The binder covers a largely helical surface of a PadR family transcriptional regulator from a Chloroflexota bacterium, where aromatic and aliphatic side chains lie among charged ones. All structures and outcomes here come from computational prediction, and none has been tested by experiment.

Target: MPGRCRGEGGQFRPRWKRGMRFTLRPALLLLLAEGDSHGYELMDQLDSIGFDSNELDSSIVYRHLRDMEEMGFIHSTWDDDSKGPRRRVYQIKEAGASRLCGWLESLDHVRGQIEILQKRYQNIKEQEEKK

Starting binder: SPREEAQRVFDAFERIQDIVEDPELGFEERKAAALEAVRRYLSGEAREEAVILFRNAESVEDLEYEVSEGLLFARAEYFRQ

Modelled complex:
């Protein structure tokens, strides 16, 4: 059962795993394209996309939201419900939707390259097994 | 051309990568030098966005993240063109 393609270790955090955060801004834009949200709702929704909420600091998420608002990809307003502390509601803007599309096209290109590598490796393994 | 612009963006992030990975520099020195490189070698929307991202970085890890993202998407754009 020892997968010699070991991609996980207890204390070991390889650099590629930290790099998975490069999908965080696209993920946030996607969630906002699905519906306007408060920041705390986005934290919960990120789990459904595969982000581990125990490893993802909310301060990082809020920083990305601020950066994207400064870049014009999203907008926030105060939720003026009469019954509690005010919270920001984030909304995707057209520039953000356009950037999300471009980001997903770029990520699909990367996915295709990975798929080619995996297929060619699988063919090698299958040929060796037939010997 | 769009391909040439994507290459220029990629090259700029390679220069920034060297700065961010320099063990002789502290965080504030890396950040200041990275911002100088952004302003010098990028232009237009790419410059404006990178300035925001590097200015708001709070650690060497943040700088590394922005470099990795920049290299990835610039290269993907180059090949998409």
């Amino acid at each position: 059962m020892p997968g010699r393609c070991r991609g996980e270790g207890g204390q070991f955090r390889p650099r590629w795993k930290r790099g998975m955060r490069f999908t965080l801004r696209p993920a946030l834009l996607l969630l906002l394209a699905e519906g306007d949200s408060h920041g705390y709702e986005l934290m919960d929704q990120l789990d459904s996309i595969g982000f581990d909420s125990n490893e993802l600091d909310s301060s990082i998420v809020y920083r990305h939201l601020r950066d994207m608002e400064e870049m014009g990809f999203i907008h926030s307003t105060w939720d003026d419900d009469s019954k509690g502390p005010r919270r920001r509601v984030y909304q995707i803007k057209e520039a953000g939707a356009s950037r999300l599309c471009g980001w997903l096209e770029s990520l699909d290109h990367v996915r295709g390259q990975i798929e080619i590598l995996q297929k060619r490796y699988q063919n090698i393994k299958e040929q060796e097994e037939k010997k | 051309s769009p391909r040439e612009e994507a290459q220029r963006v990629f090259d700029a992030f390679e220069r920034i990568q060297d700065i961010v990975e320099d063990p002789e520099l502290g965080f504030e020195e890396r950040k200041a030098a990275a911002l100088e490189a952004v302003r010098r070698y990028l232009s237009g929307e790419a410059r404006e966005e990178a300035v925001i991202l590097f200015r708001n970085a709070e650690s060497v890890e943040d700088l590394e993240y922005e470099v990795s993202e920049g290299l990835l998407f610039a290269r993907a754009e180059y090949f998409r063109q």

The binder's helix 3 lies against target Asp67, Glu70 and Met71. Its helix 4 runs past target Arg21, Phe22 and Arg25 toward Trp103 and His109. Each variant is made from, and compared with, the best design so far, called the incumbent. Mutations are always in the binder.

## Variant 1: position 69

Mutating glutamate 69 to lysine lowers predicted affinity. Glu69, on helix 4, forms a salt bridge with target Arg25. Lysine rests against target Phe22 and Arg25, but trades that attraction for neighbouring positive charges, a likely cause of the decline.

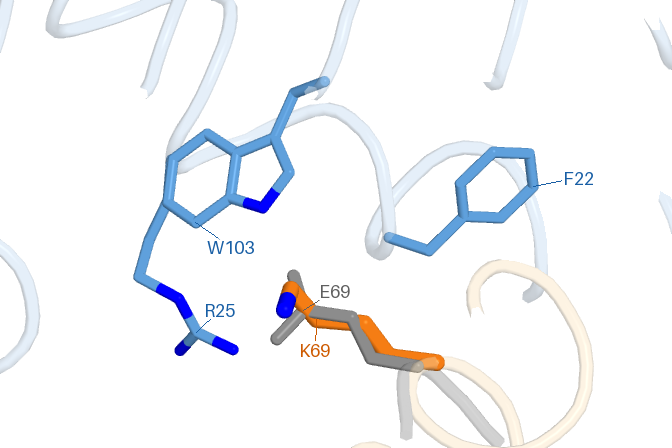
Glutamate 69 to lysine near target Phe22, Arg25 and Trp103, with the old side chain gray, the new one orange and target residues blue. Each close-up shows one of several predicted models, with close polar atoms joined by dashes; the description keeps to bonds found in a majority of the models.

## Variant 2: positions 72 and 73

With leucine 72 to isoleucine and phenylalanine 73 to aspartate, the design ranks lower. Ile72 loses leucine's contact with target Phe22. Asp73 gains a salt bridge to target Arg99 and a hydrogen bond to Ser106, but gives up the ring's packing against Trp103 and Leu107. Polar bonds seem a poor substitute here, though either mutation could be responsible.

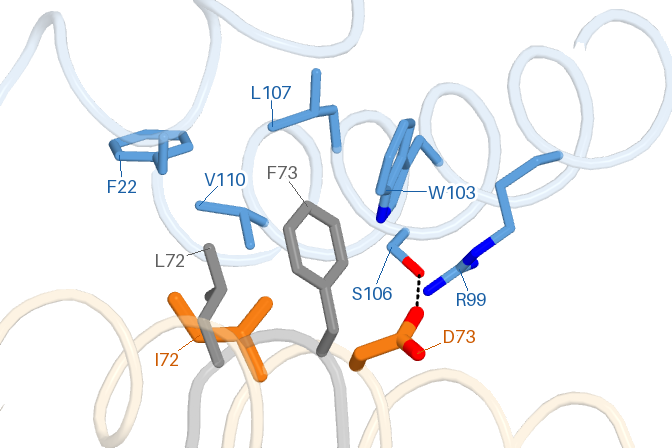
Leucine 72 to isoleucine and phenylalanine 73 to aspartate, with target Phe22, Arg99, Trp103 and Ser106.

## Variant 3: positions 53 and 72

Leucine 53 to proline, together with leucine 72 to phenylalanine, is predicted to bind better, and this variant becomes the incumbent. On helix 3, Pro53 keeps contact with target Met71 while withdrawing from the charged Arg25 and Asp67. Phe72 extends from target Phe22 to Leu107 and Val110. Broader nonpolar packing may help, but the two effects are not separated.

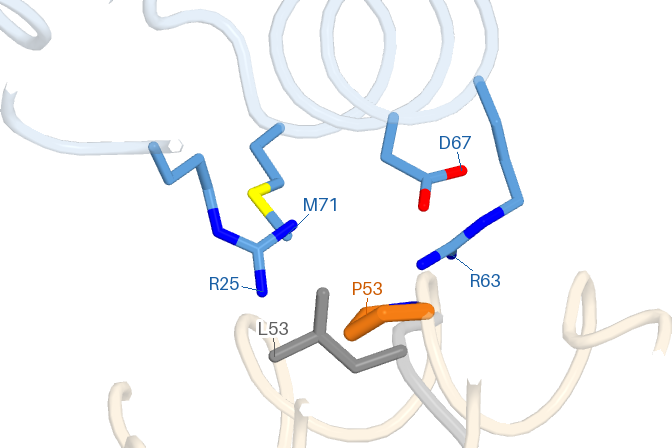
Leucine 53 to proline, with target Arg25, Arg63, Asp67 and Met71.

## Variant 4: positions 49 and 66

Combining glutamate 49 to proline with glutamate 66 to aspartate ranks far lower. Pro49 loses glutamate's packing on the target's Met71 and Phe73 and its salt bridge to Arg99. The shorter Asp66 still pairs with target Arg63 but no longer with Arg25. Proline may also strain helix 3, and because the whole binder shifts, blame is hard to assign.

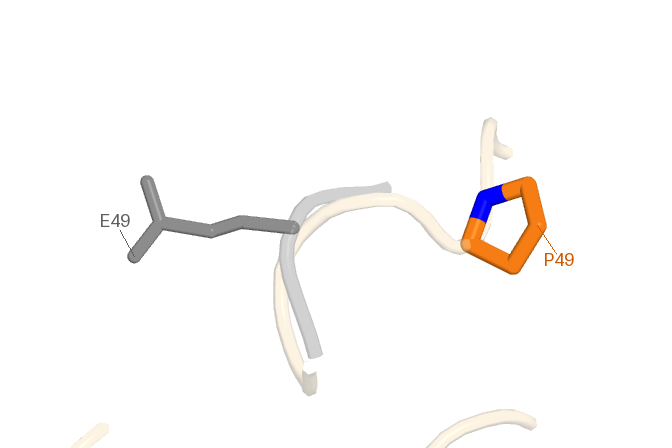
Glutamate 49 to proline, with the old binder overlaid on the new pose and no target residue near enough to draw.

## Variant 5: position 79

Phenylalanine 79 to aspartate leaves predicted affinity essentially unchanged. Both side chains only graze target His109, so this spot near the end of helix 4 appears to contribute little. The incumbent keeps Phe79.

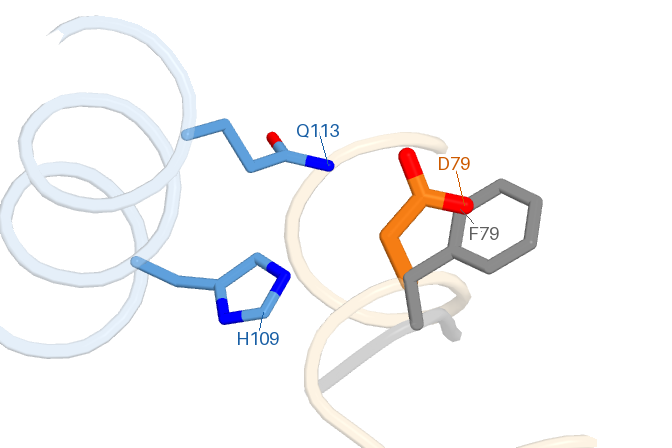
Phenylalanine 79 to aspartate beside target His109 and Gln113.

## Variant 6: positions 62 and 66

Aspartate 62 to alanine plus glutamate 66 to tryptophan is expected to hurt greatly. Asp62 pairs with target Arg63, and Glu66 with both Arg25 and Arg63. Ala62 makes no lasting contact, while Trp66 leans on target Arg25 and His64. Removing both acids probably leaves these arginines poorly compensated.

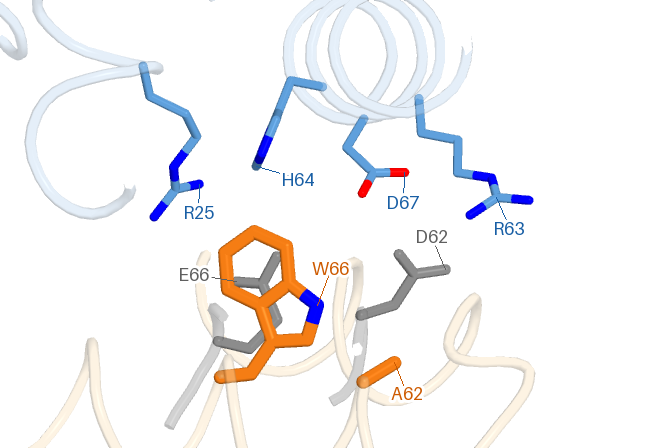
Aspartate 62 to alanine and glutamate 66 to tryptophan, with target Arg25, Arg63, His64 and Asp67.

## Variant 7: positions 52 and 73

The variant carrying isoleucine 52 to serine and phenylalanine 73 to alanine is predicted to bind much worse. Ser52 hydrogen bonds to target Glu70 but loses isoleucine's packing on Asp67 and Met71. Ala73 vacates the ring's place among target Phe22, Pro26, Trp103, Ser106 and Leu107. Both mutations remove nonpolar bulk, and either could account for the drop.

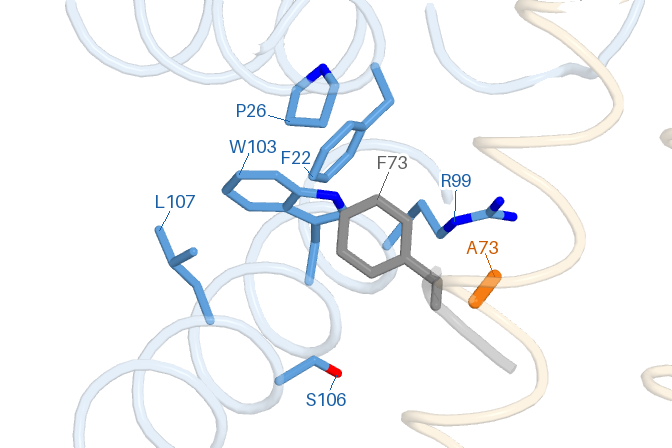
Phenylalanine 73 to alanine, with target Phe22, Pro26, Trp103 and Leu107.

## Variant 8: position 69

Glutamate 69 to phenylalanine raises predicted affinity and gives the new incumbent. The salt bridge to target Arg25 goes, and the ring settles against Phe22, Pro26 and Trp103. Binder Glu66 still pairs with Arg25, which may make Glu69 dispensable. Considered alongside the lysine variant, this suggests a site better suited to an uncharged ring than to either charge.

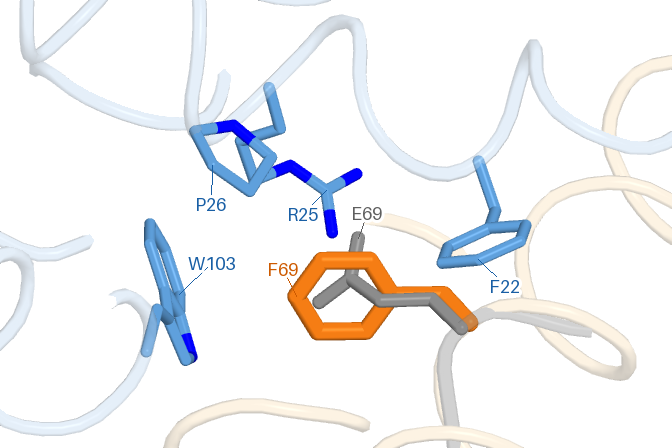
Glutamate 69 to phenylalanine among target Phe22, Arg25, Pro26 and Trp103.

## Variant 9: position 53

Predicted affinity falls sharply with proline 53 to aspartate. The acid gains a salt bridge to target Arg25, but loses proline's contact with Met71 and sits close to the negative Asp67. Repulsion and lost packing plausibly outweigh the new pairing, and both leucine and proline avoid these costs.

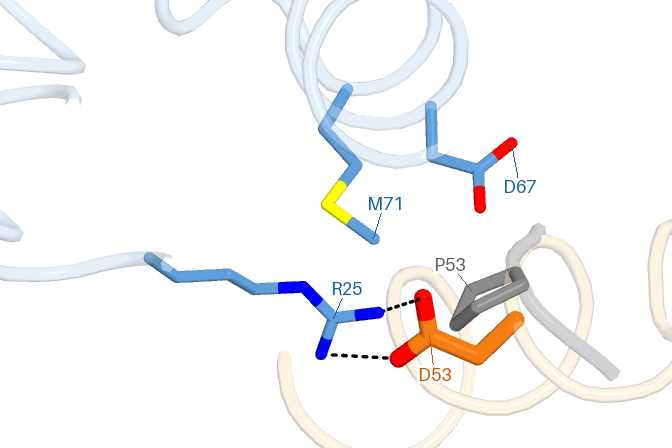
Proline 53 to aspartate, with target Arg25, Asp67 and Met71.

## Variant 10: positions 73 and 79

Phenylalanine 73 to tyrosine with phenylalanine 79 to aspartate ranks about level with the incumbent. Tyr73 retains most of the ring's packing, losing target Pro26 but adding a hydrogen bond to the backbone of Phe22. Asp79 again only brushes target His109. Neither mutation is kept.

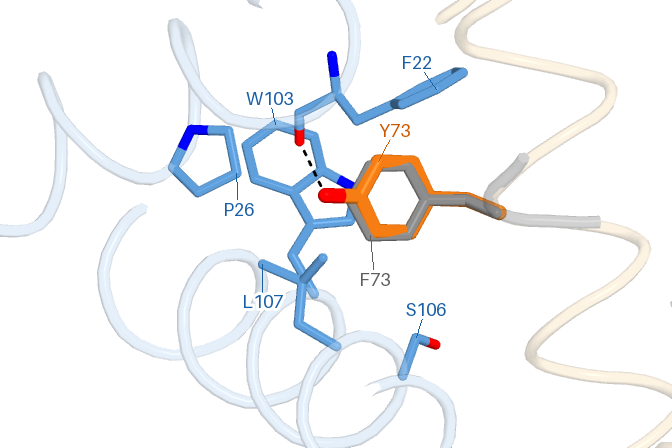
Phenylalanine 73 to tyrosine, with target Phe22, Pro26, Trp103, Ser106 and Leu107.

## Variant 11: position 73

On its own, phenylalanine 73 to tyrosine is expected neither to help nor to hurt. The hydrogen bond to target Phe22 returns, while binder Tyr65 exchanges its bonds to the backbone of target Phe22 and Arg25 for one to Arg21. The shared aromatic ring seems to be what counts, and Phe73 stays.

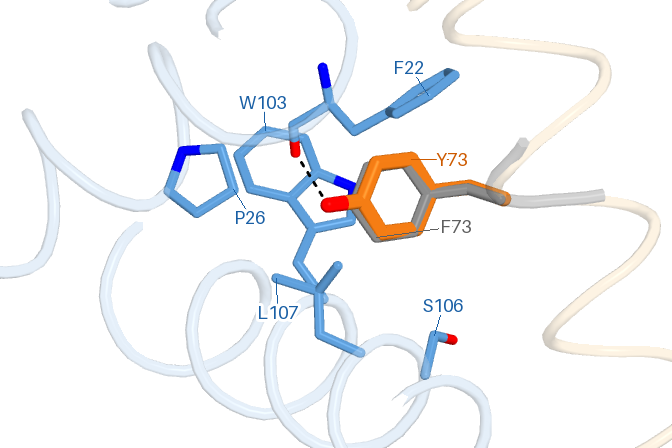
Phenylalanine 73 to tyrosine alone, near target Phe22, Trp103 and Leu107.

## Variant 12: positions 45 and 72

Glutamate 45 to aspartate and phenylalanine 72 to isoleucine together make little difference to the ranking, and are not adopted. Neither acid at 45, on helix 3, holds a target contact. Ile72 touches target Phe22 but not Leu107 or Val110, and binder Glu77 gains a hydrogen bond to target Ser106. This tolerance cautions against crediting Phe72 alone for variant 3.

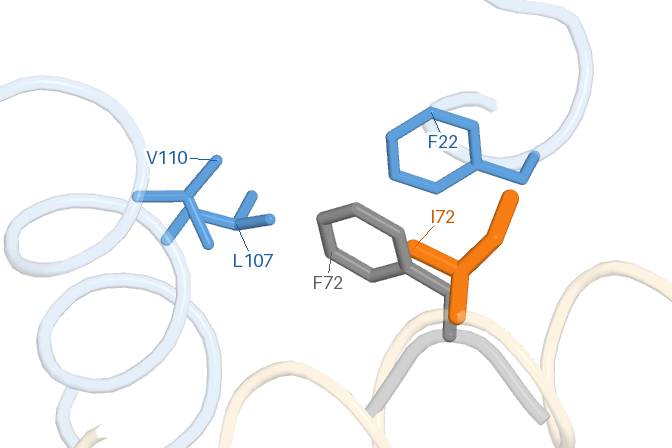
Phenylalanine 72 to isoleucine, with target Phe22, Leu107 and Val110.

## Variant 13: position 61

After glutamate 61 to aspartate, predicted binding is much the same. Glu61, on helix 4, pairs with target Arg21 in the starting design but has no stable contact in the incumbent. Aspartate hardly reaches Arg21, so little seems at stake, and Glu61 remains.

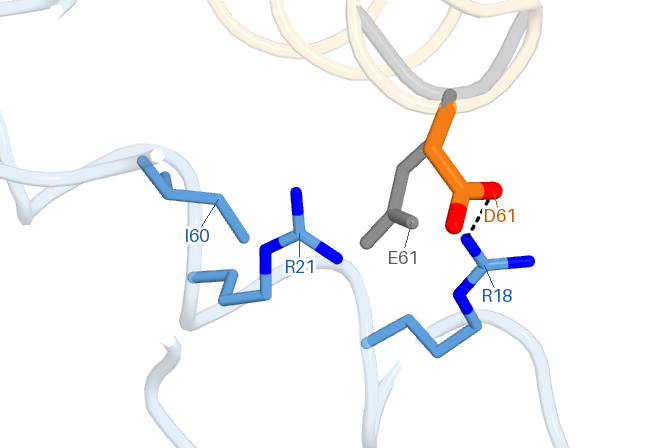
Glutamate 61 to aspartate near target Arg18, Arg21 and Ile60.

## Variant 14: position 68

Serine 68 to alanine ranks on a par with the incumbent, which stands. Both small side chains just skim target Phe22, suggesting that the hydroxyl adds little to the interface.

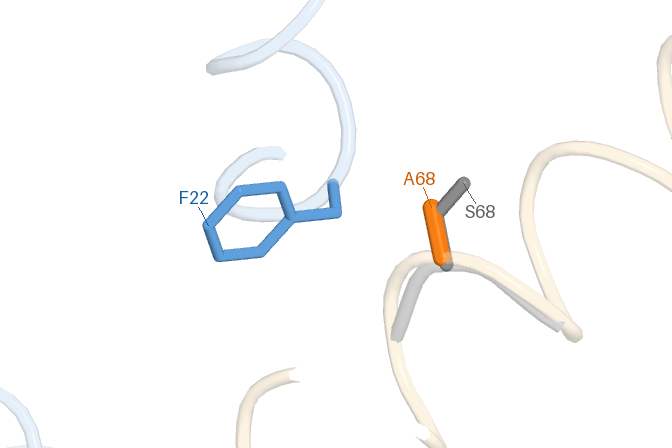
Serine 68 to alanine beside target Phe22.

## Variant 15: positions 65 and 76

Tyrosine 65 to tryptophan, paired with alanine 76 to valine, is predicted to bind worse. Tyr65 packs against target Arg21, Phe22, Arg25 and His64 and bonds to the target backbone, whereas Trp65 contacts only Arg21 and Leu24. Val76 extends alanine's contact with target Ser106 to His109 and Val110. Binder Phe69 and Phe73 both leave target Pro26, so added bulk at either mutated site may unseat helix 4.

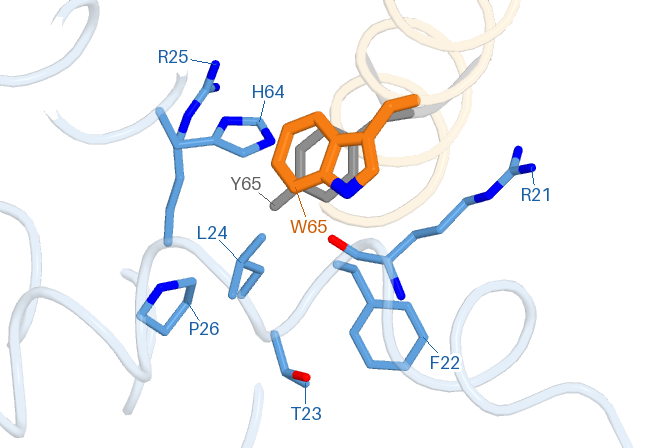
Tyrosine 65 to tryptophan, with target Arg21, Phe22, Leu24, Arg25 and His64.

## Variant 16: position 49

Glutamate 49 to tyrosine has no clear effect on predicted affinity and is not kept. Tyrosine preserves packing on the target's Met71 and Phe73, and lies against Arg99 in place of the salt bridge. A negative charge therefore seems optional when the side chain still covers this patch.

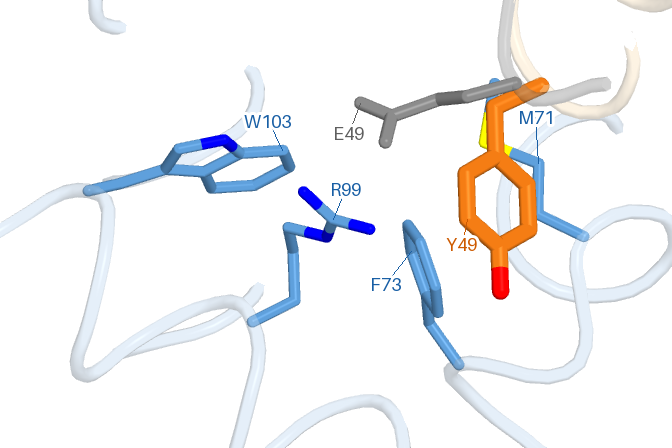
Glutamate 49 to tyrosine, with the target's Met71, Phe73, Arg99 and Trp103.

## The final design

The best design is variant 8, carrying leucine 53 to proline, glutamate 69 to phenylalanine and leucine 72 to phenylalanine. It ranks far higher than the start, and its interface is predicted with confidence.

Final binder: SPREEAQRVFDAFERIQDIVEDPELGFEERKAAALEAVRRYLSGEAREEAVIPFRNAESVEDLEYEVSFGLFFARAEYFRQ

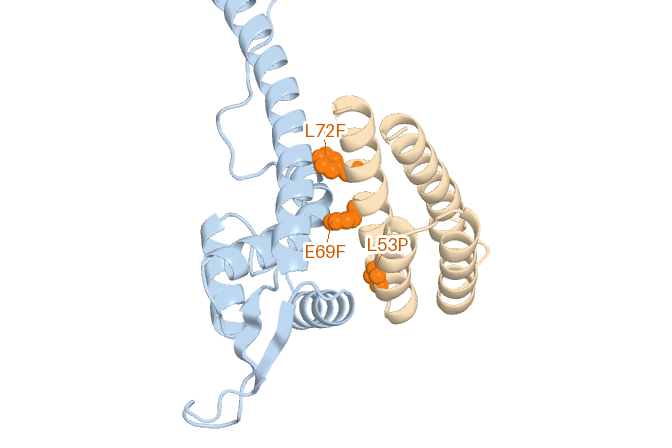
The final complex, with the target pale blue, the binder pale orange and side chains that differ from the start as orange spheres.

## What this target wants

The predictions favor a nonpolar face on binder helix 4, covering target Phe22, Pro26, Trp103 and Leu107. Phenylalanine at 69 has the most direct support. Position 73 accepts phenylalanine or tyrosine, and 72 appears to accept phenylalanine or isoleucine. Tyr65 and a small residue at 76 are the safer choices beside them.

The favored designs also keep Asp62 and Glu66 facing target Arg63 and Arg25, and nonpolar Ile52 and Pro53 against target Met71, although these residues were mostly changed in pairs. Position 49 takes glutamate or tyrosine. Binder Arg55, Asn56 and Arg80 make polar contacts that no variant tests directly, while positions 45, 61, 68 and 79 tolerate the changes tried.

The clearest things to avoid are lysine at 69 and aspartate at 53, each of which puts a like charge beside a target residue. Paired mutations also argue against proline at 49 and against removing the ring at 73. On this surface, a new salt bridge is not predicted to repay lost nonpolar packing.